Nanobody design against Yersinia ClpX

The target is the ATP-dependent protease ATP-binding subunit ClpX from Yersinia.

Target sequence: MMAMNLDFVKYKVEELPPEPSCSFCKKPESEVRIITGPEVNICNECVGLCNEILDEEELVRKNIAITDIVSIQSALPDSYQPVDVAEAIYNAGYRKPKE

Starting nanobody, numbered sequentially along the chain: QVQLVESGGGLVQPGGSLRLSCAASGFTLESEDVYGMGWFRQAPGQGLEAVAAIGSKGGYKYYADSVKGRFTISRDNSKNTLYLQMNSLRAEDTAVYYCAASASDSSSPYLPFVYWGQGTLVTVSS

Predicted structure:
Amino acid sequence: MMAMNLDFVKYKVEELPPEPSCSFCKKPESEVRIITGPEVNICNECVGLCNEILDEEELVRKNIAITDIVSIQSALPDSYQPVDVAEAIYNAGYRKPKE
Amino acid sequence: QVQLVESGGGLVQPGGSLRLSCAASGFTLESEDVYGMGWFRQAPGQGLEAVAAIGSKGGYKYYADSVKGRFTISRDNSKNTLYLQMNSLRAEDTAVYYCAASASDSSSPYLPFVYWGQGTLVTVSS
Repeated sequence: MMAMNLDFVKYKVEELPPEPSCSFCKKPESEVRIITGPEVNICNECVGLCNEILDEEELVRKNIAITDIVSIQSALPDSYQPVDVAEAIYNAGYRKPKE
Repeated sequence: QVQLVESGGGLVQPGGSLRLSCAASGFTLESEDVYGMGWFRQAPGQGLEAVAAIGSKGGYKYYADSVKGRFTISRDNSKNTLYLQMNSLRAEDTAVYYCAASASDSSSPYLPFVYWGQGTLVTVSS
């Protein structure tokens, strides 16, 4: 557990104006662009990282699905027709998303 | 030359554990050209199944429903190695396990996993 800054413990500091800083990475407004929420702040760099993480999830899910579909086609007899691929994909459970 | 070499397979009793390793060479796991890595398996007479995958930034991990809570994917960039920790193994986990990497490749822009290992056999038998 990190020790408190004792120079300020003796006083209960009046509520200071909030120094704009990111609640995620703690960087101040001087280093990053701050976006203010109701209870937290987030900076442009953390938004970028969040987007990269979300993009990574979509890419992984897509790549797994494509690999599965390609393997389904590869398992068909050499004489297959397009309808055979479509039927095999359907039988594997692939469906158009809701709507 | 890109290579993925799996190891750690073998015979194990139900309820046992194994850790699979996948040593990569010819590229680094940290490369911007690598989008993710994963483990796939194929049981005798069955199709290929994605088991687990991990994104290049480490923020997202995928697990098949059949292995959630039992298997853990991880990677060690300093050893350029991907791992699959398999606990509470069941007979239905018997398969050849393949390591694969998703990377950019100007010759195959539509293939999601372009590099594959030779596979390692895991047999779970009572």

All structures and outcomes described here come from computation, and none is measured in an experiment.

Trial 1. The starting nanobody is the first baseline, the design to beat. Its S102, in CDR3, hydrogen-bonds to target N63. What does the swap S102Y do?

Result: The variant is a poorer predicted binder, and it cannot be placed reliably on the target. Tyrosine may be too large to take over serine's role beside N63.

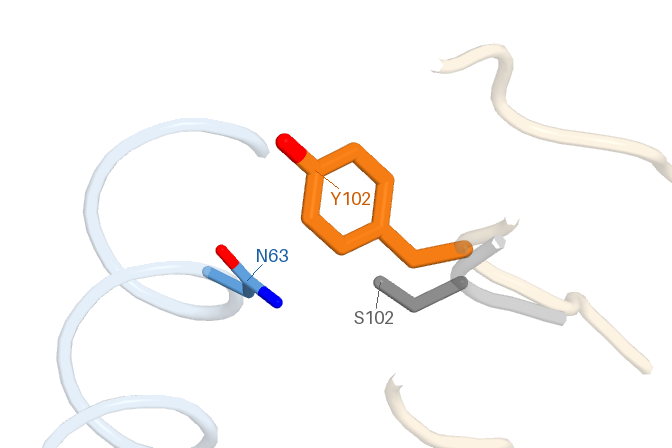
S102Y beside target N63, laid onto the baseline pose, with the old side chain gray, the new one orange and the target blue. Only one of the repeated predictions is pictured each time, with dashes for its possible hydrogen bonds; a bond that most other predictions lack is treated as absent in the text.

Trial 2. Binder P112, also in CDR3, rests against target N63, I66 and T67. How does P112W fare?

Result: Tryptophan makes a poorer predicted binder. No dependable bound arrangement emerges, so crowding by the large ring is only a possible explanation.

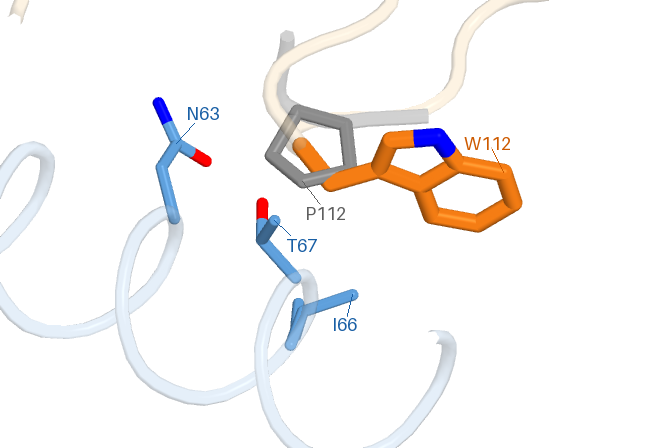
P112W with target N63, I66 and T67.

Trial 3. In CDR2, G55 grazes target E56 and V60, S56 hydrogen-bonds to E56, and G58 brushes E56. Binder Y60 lies against target E57 and V60 and hydrogen-bonds to R61. What follows from G55L, S56P, G58A and Y60Q together?

Result: This is a poorer predicted binder, with an uncertain position on the target. The swaps may distort the loop or sacrifice useful aromatic packing, but their effects cannot be separated.

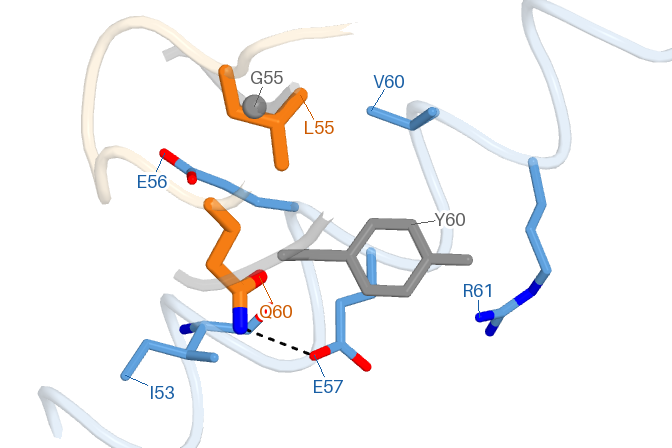
Y60Q and G55L with target I53, E56, E57, V60 and R61.

Trial 4. Binder G36, in CDR1, has no consistent contact with the target. Does G36S matter?

Result: It gives a far better predicted binder and becomes the baseline. S36 hydrogen-bonds to target N63, and the CDR3 contacts shift too. Binder S102 now packs against N63, while P109 meets target L59 and forms a backbone hydrogen bond with N63. Binder S56 loses a hydrogen bond to E56, and P112 its packing against N63. The small hydroxyl group probably helps organize both loops around the target's asparagine, whose amide can donate and accept hydrogen bonds.

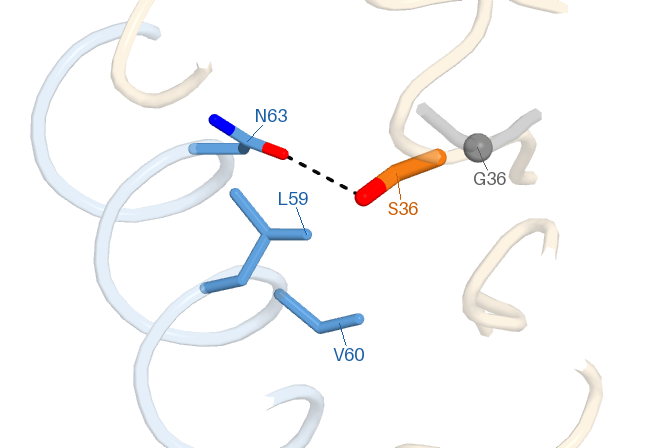
G36S with target L59, V60 and N63.

Trial 5. Binder G55 skims target E56 and V60, and G58 makes a backbone hydrogen bond with E56. In CDR3, S102 and P109 engage target N63, with P109 also against L59. How does the combination G55E, G58D, S102G and P109L compare?

Result: A far poorer predicted binder results, with no trustworthy placement. The new carboxylates may be repelled by target E52 and E56, though disruption around N63 could matter as much.

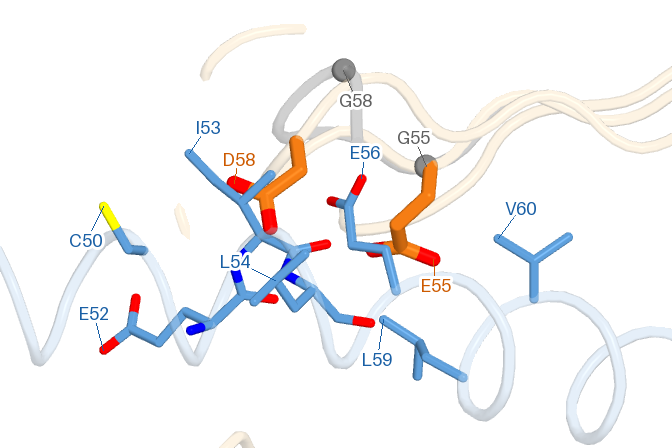
G58D and G55E laid onto the baseline pose, near target residues including E52, E56 and V60.

Trial 6. Binder S36 hydrogen-bonds to target N63. Backbone hydrogen bonds join binder S56 and G59 to target E56, and binder L111 to N63. What happens with S36F, S56K, G59W and L111Y?

Result: The combination is a poorer predicted binder. F36 presses against target E56, L59 and V60, and W59 reaches target L49 and I53, but K56 only grazes E56 and Y111 finds no lasting contact. Binder K57, S102 and P109 also lose packing. The added hydrophobic contact apparently fails to make up for these losses and the missing hydrogen bonds.

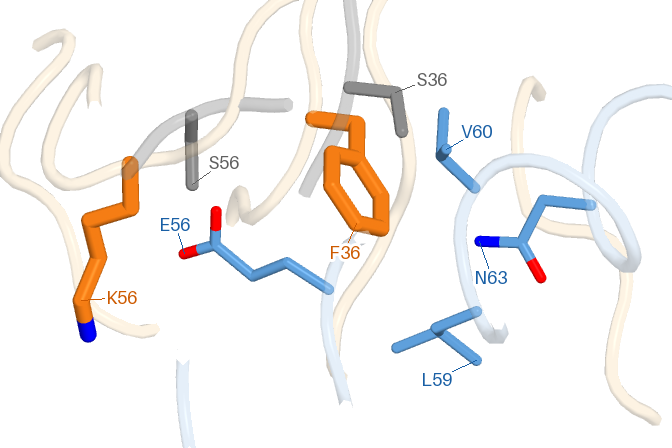
S36F and S56K with target E56, L59, V60 and N63.

Trial 7. In the baseline, P112 sits against target I66 and T67. What is the effect of P112L?

Result: Leucine yields a poorer predicted binder. It touches the same residues, but binder P109 and Y110 come away from target L59, and P109 loses its backbone hydrogen bond to N63. Proline's rigid ring may help hold this version of CDR3 in shape.

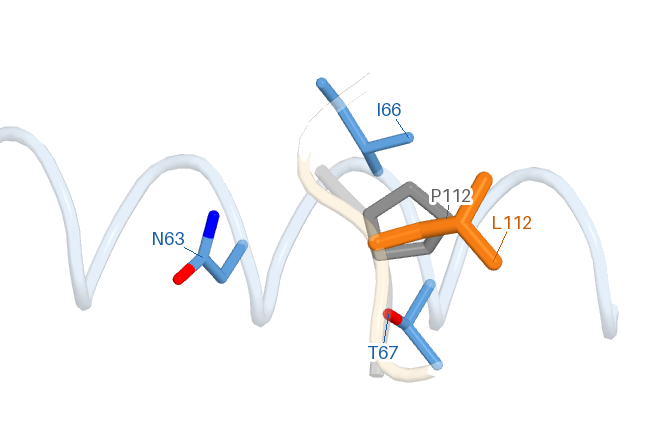
P112L with target N63, I66 and T67.

Trial 8. F113, in CDR3, lies across target N63, I64 and T67 and has a backbone hydrogen bond to T67. How does F113L turn out?

Result: The design is a far poorer predicted binder, and its bound position is unresolved. Leucine is also hydrophobic, which suggests that the size and flat shape of the ring matter here.

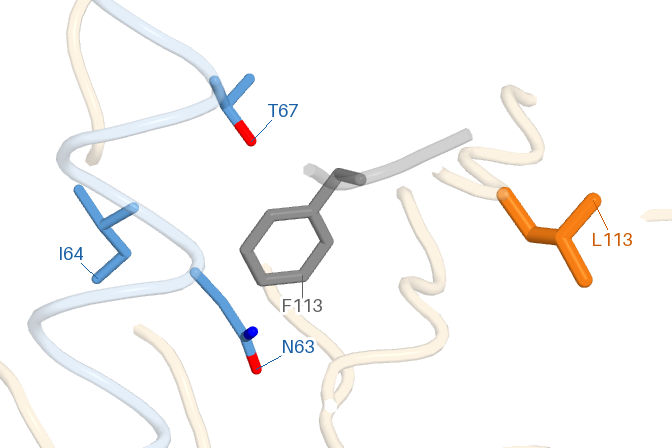
F113L laid onto the baseline pose, with target N63, I64 and T67.

Trial 9. Binder S36 hydrogen-bonds to target N63. What does S36A, which removes the hydroxyl, do?

Result: Alanine makes a poorer predicted binder. A36 merely brushes target V60, and binder P109 loses its hold on L59 and N63, although framework L48 gains contact with target S71. Serine's benefit therefore seems to depend on its hydroxyl, beyond simply replacing glycine.

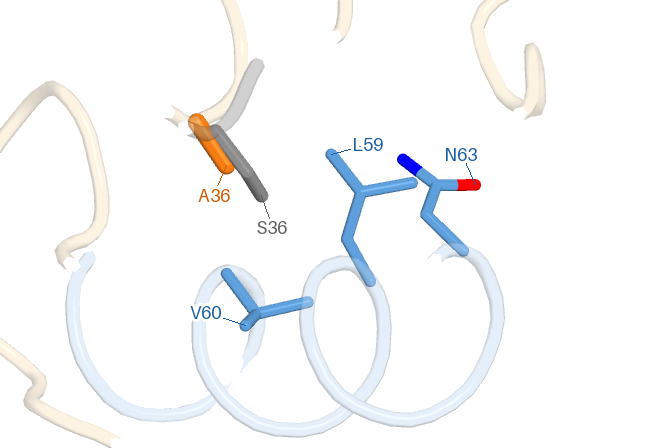
S36A with target L59, V60 and N63.

Trial 10. Binder P112 contacts target I66 and T67. What comes of P112F?

Result: This variant is a poorer predicted binder. F112 keeps those partners, while binder P109 and Y110 suffer the same losses as with leucine. The shared pattern points to the removal of proline as the likely cause.

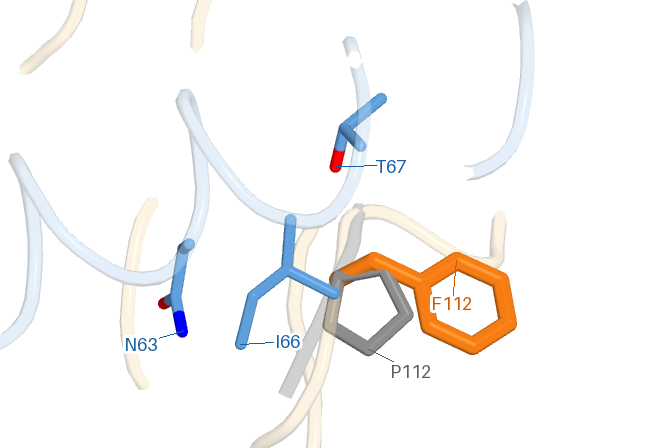
P112F with target N63, I66 and T67.

Trial 11. Binder Y60 covers target E56, E57, V60 and R61, with a hydrogen bond to R61 and a backbone one to E56. In CDR3, S102 touches target N63, Y110 touches L59 and K62, and F113 spans N63, I64 and T67. How do Y60F, S102E, Y110F and F113Y fare together?

Result: They produce a poorer predicted binder. F60 keeps most of the packing but neither hydrogen bond, F110 only skims target V70, and Y113 retains just N63. E102 hydrogen-bonds to N63 as binder S36 ceases to. Binder L111 and P112 gain contacts, while G59 and P109 lose some. The lost interactions probably outweigh the new ones, but no single swap can be blamed.

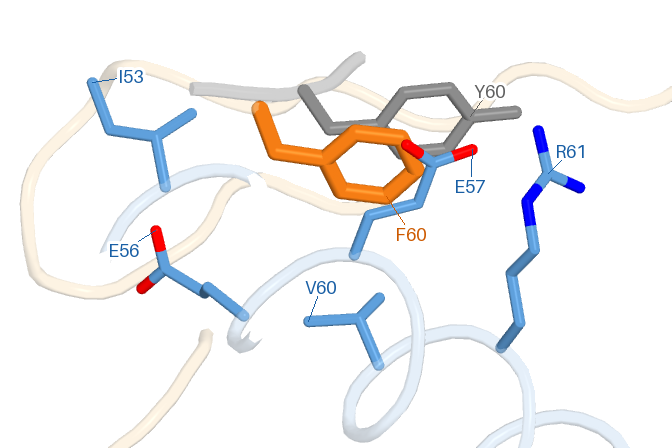
Y60F with target I53, E56, E57, V60 and R61.

Trial 12. In CDR2, A53 lightly touches target V60 and I64, and G55 grazes E56 and V60. Binder Y60 engages target E56, E57, V60 and R61, and F113 engages N63, I64 and T67. What do A53Y, G55Y, Y60F and F113D do?

Result: The outcome is a far poorer predicted binder with no credible bound arrangement. Losing the F113 ring is a plausible cause, given F113L, and the new tyrosines may also crowd the target helix.

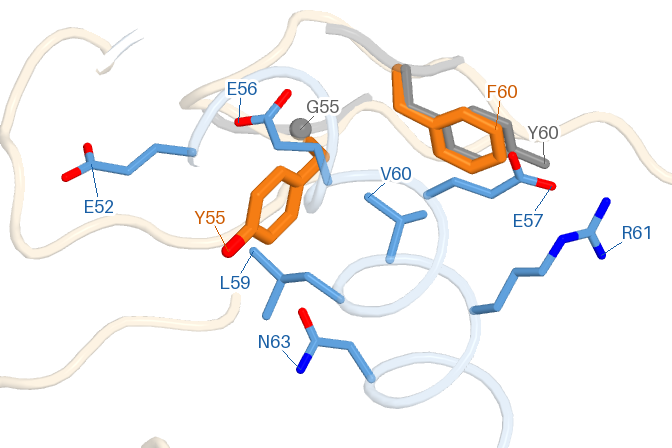
Y60F and G55Y laid onto the baseline pose, near target residues including E56, E57, V60 and R61.

Trial 13. Binder Y60 packs along target E56, E57, V60 and R61 and hydrogen-bonds at both ends of that patch. How does Y60L compare on its own?

Result: Leucine leaves a far poorer predicted binder that cannot be positioned with confidence. The site probably needs tyrosine's broad ring, its hydrogen bond to R61, or both.

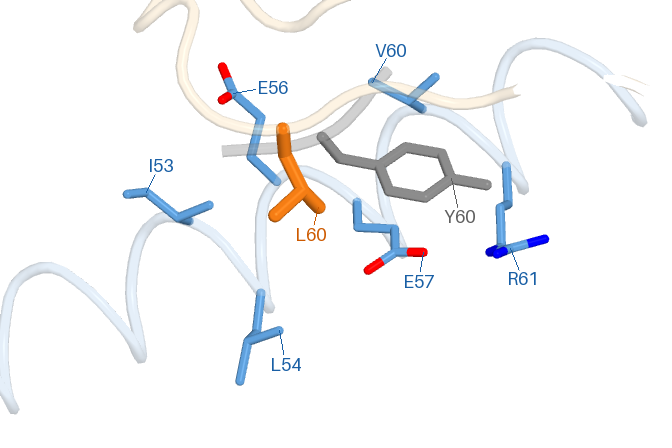
Y60L with target I53, L54, E56, E57, V60 and R61.

Trial 14. G59, in CDR2, forms a backbone hydrogen bond with target E56. What happens with G59L?

Result: The variant is a better predicted binder, so the baseline now carries G36S and G59L. Binder L59 keeps the backbone bond and nestles against target L49, E52, I53 and E56. Binder K57 stops packing against E56, as does P109 against the target's own L59. The gain likely comes from covering hydrophobic L49 and I53 along with the nonpolar stems of the neighboring glutamates.

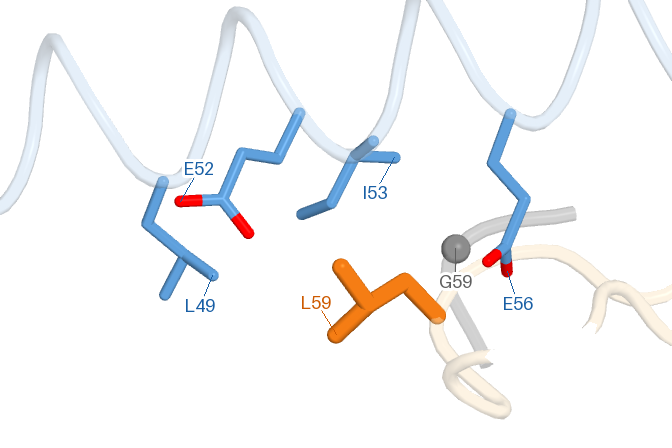
G59L with target L49, E52, I53 and E56.

Trial 15. Binder P112 still rests on target I66 and T67. What does P112L do in this baseline?

Result: It is neither a better nor a poorer predicted binder, and the swap is not kept. L112 holds those contacts and extends to target V70, with no losses elsewhere. The swap may cost less than in trial 7 because of this added reach, or because the packing of binder P109 against target L59 is already gone.

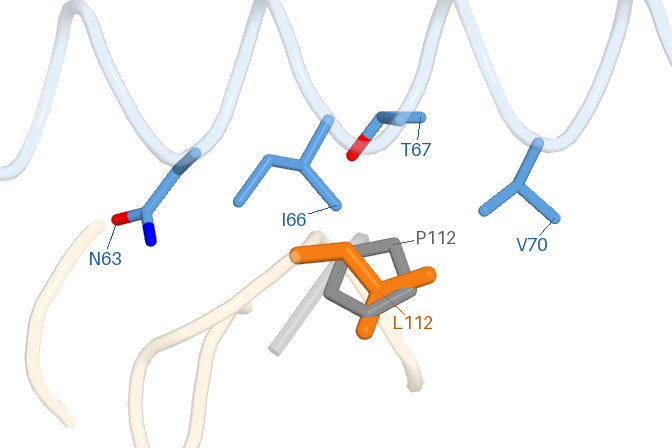
P112L with target N63, I66, T67 and V70.

Trial 16. Y35, in CDR1, grazes target L59. In CDR3, S102 now only brushes target N63, L111 makes a backbone hydrogen bond to it, and P112 meets I66 and T67. What follows from Y35Q, S102A, L111P and P112L?

Result: Together they make a better predicted binder, and all four enter the baseline. Q35 lies against target L59 and hydrogen-bonds to N63, while A102 packs against N63. P111 keeps the backbone bond and adds target K62, and L112 covers I66, T67 and V70. Binder S56 loses its backbone bond to E56. A closer fit around N63 may explain the gain, and P111 may restore rigidity given up at position 112. The credit belongs to the group, since only P112L has been tried alone, without benefit.

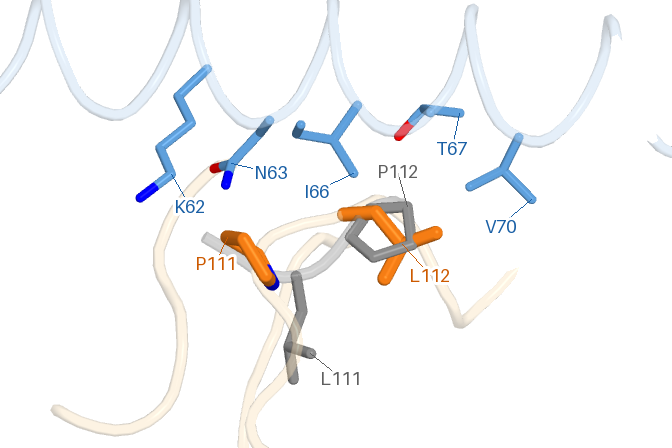
P112L and L111P with target K62, N63, I66, T67 and V70.

Trial 17. S107, in CDR3, makes no persistent contact with the target. Does S107D change anything?

Result: The design is about as good a predicted binder as the baseline, which stays. D107 also finds no partner, so its charge is probably too distant to matter.

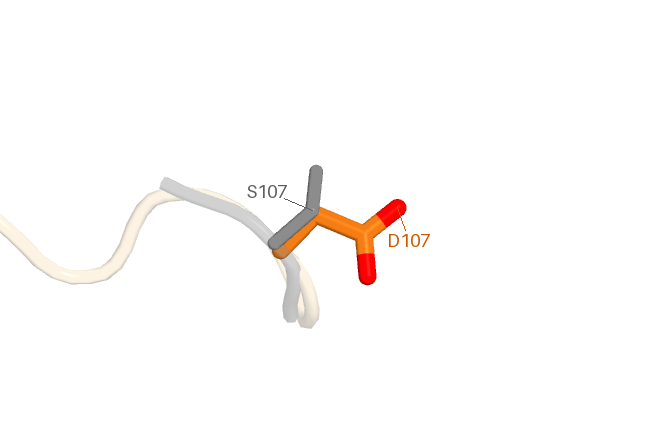
S107D, with no target residue near enough to draw.

Trial 18. Binder S56 now only skims target E56. How does S56G fare?

Result: Predicted binding is essentially unchanged, and serine is retained. G56 makes the same glancing contact, suggesting that the side chain contributes little in this baseline.

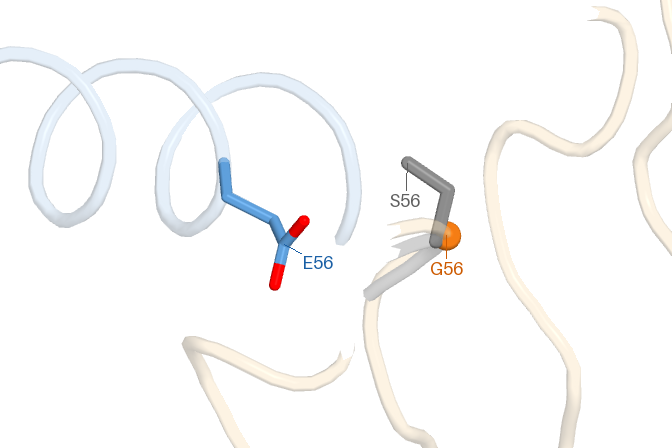
S56G with target E56.

Trial 19. S106, in CDR3, has no regular partner on the target. What is the effect of S106E?

Result: The variant is a comparable predicted binder and is not adopted. E106 likewise forms no stable contact, presumably because this part of the loop faces solvent.

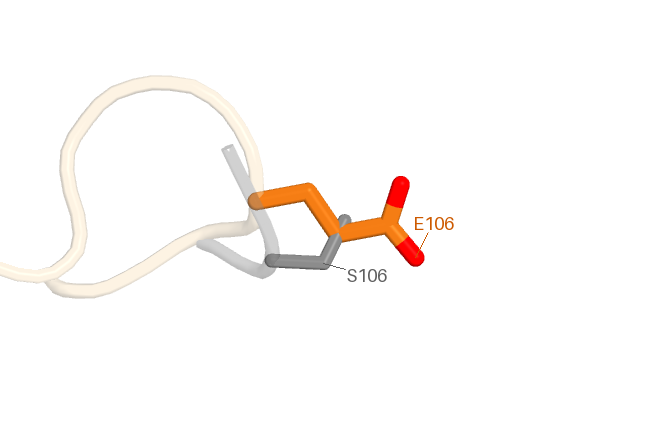
S106E, with no target residue within drawing range.

The best design overall carries Y35Q, G36S, G59L, S102A, L111P and P112L. It is a far better predicted binder than the starting nanobody, and its interface is modelled with moderate confidence.

Final sequence: QVQLVESGGGLVQPGGSLRLSCAASGFTLESEDVQSMGWFRQAPGQGLEAVAAIGSKGLYKYYADSVKGRFTISRDNSKNTLYLQMNSLRAEDTAVYYCAAAASDSSSPYPLFVYWGQGTLVTVSS

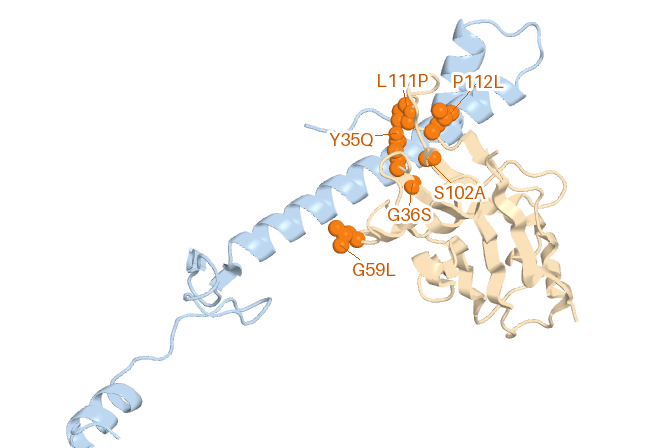
The final complex, with the target pale blue, the binder pale orange and the side chains that differ from the start as orange spheres.

The predictions favor a binder that follows the target's helical surface from L49 to V70 and surrounds N63. Serine at binder position 36 is the best-supported hydrogen-bond partner for that asparagine. Binder Q35, a small A102 and a backbone bond from P111 complete its surroundings, though they are supported only as a group.

On either side, the predictions favor aromatic rings: binder Y60 against target E56, E57, V60 and R61, and F113 against N63, I64 and T67. Leucine suits binder position 59, where it covers target L49 and I53, while neighboring K57 forms a salt bridge with target E52. Position 112 depends on context, with leucine matching proline once G59L is present. Binder F40, A50, Y62 and W116 add packing around target I64 and T67 but are untested.

The predictions argue against leucine in place of binder Y60 or F113, removal of the S36 hydroxyl, and aromatic side chains at 102 or 112. More tentatively, they disfavor bulky or acidic residues at 55 and an acid at 58, near target E56, since these appear only in combined swaps. Acidic residues at binder positions 106 and 107, away from the interface, bring no predicted gain.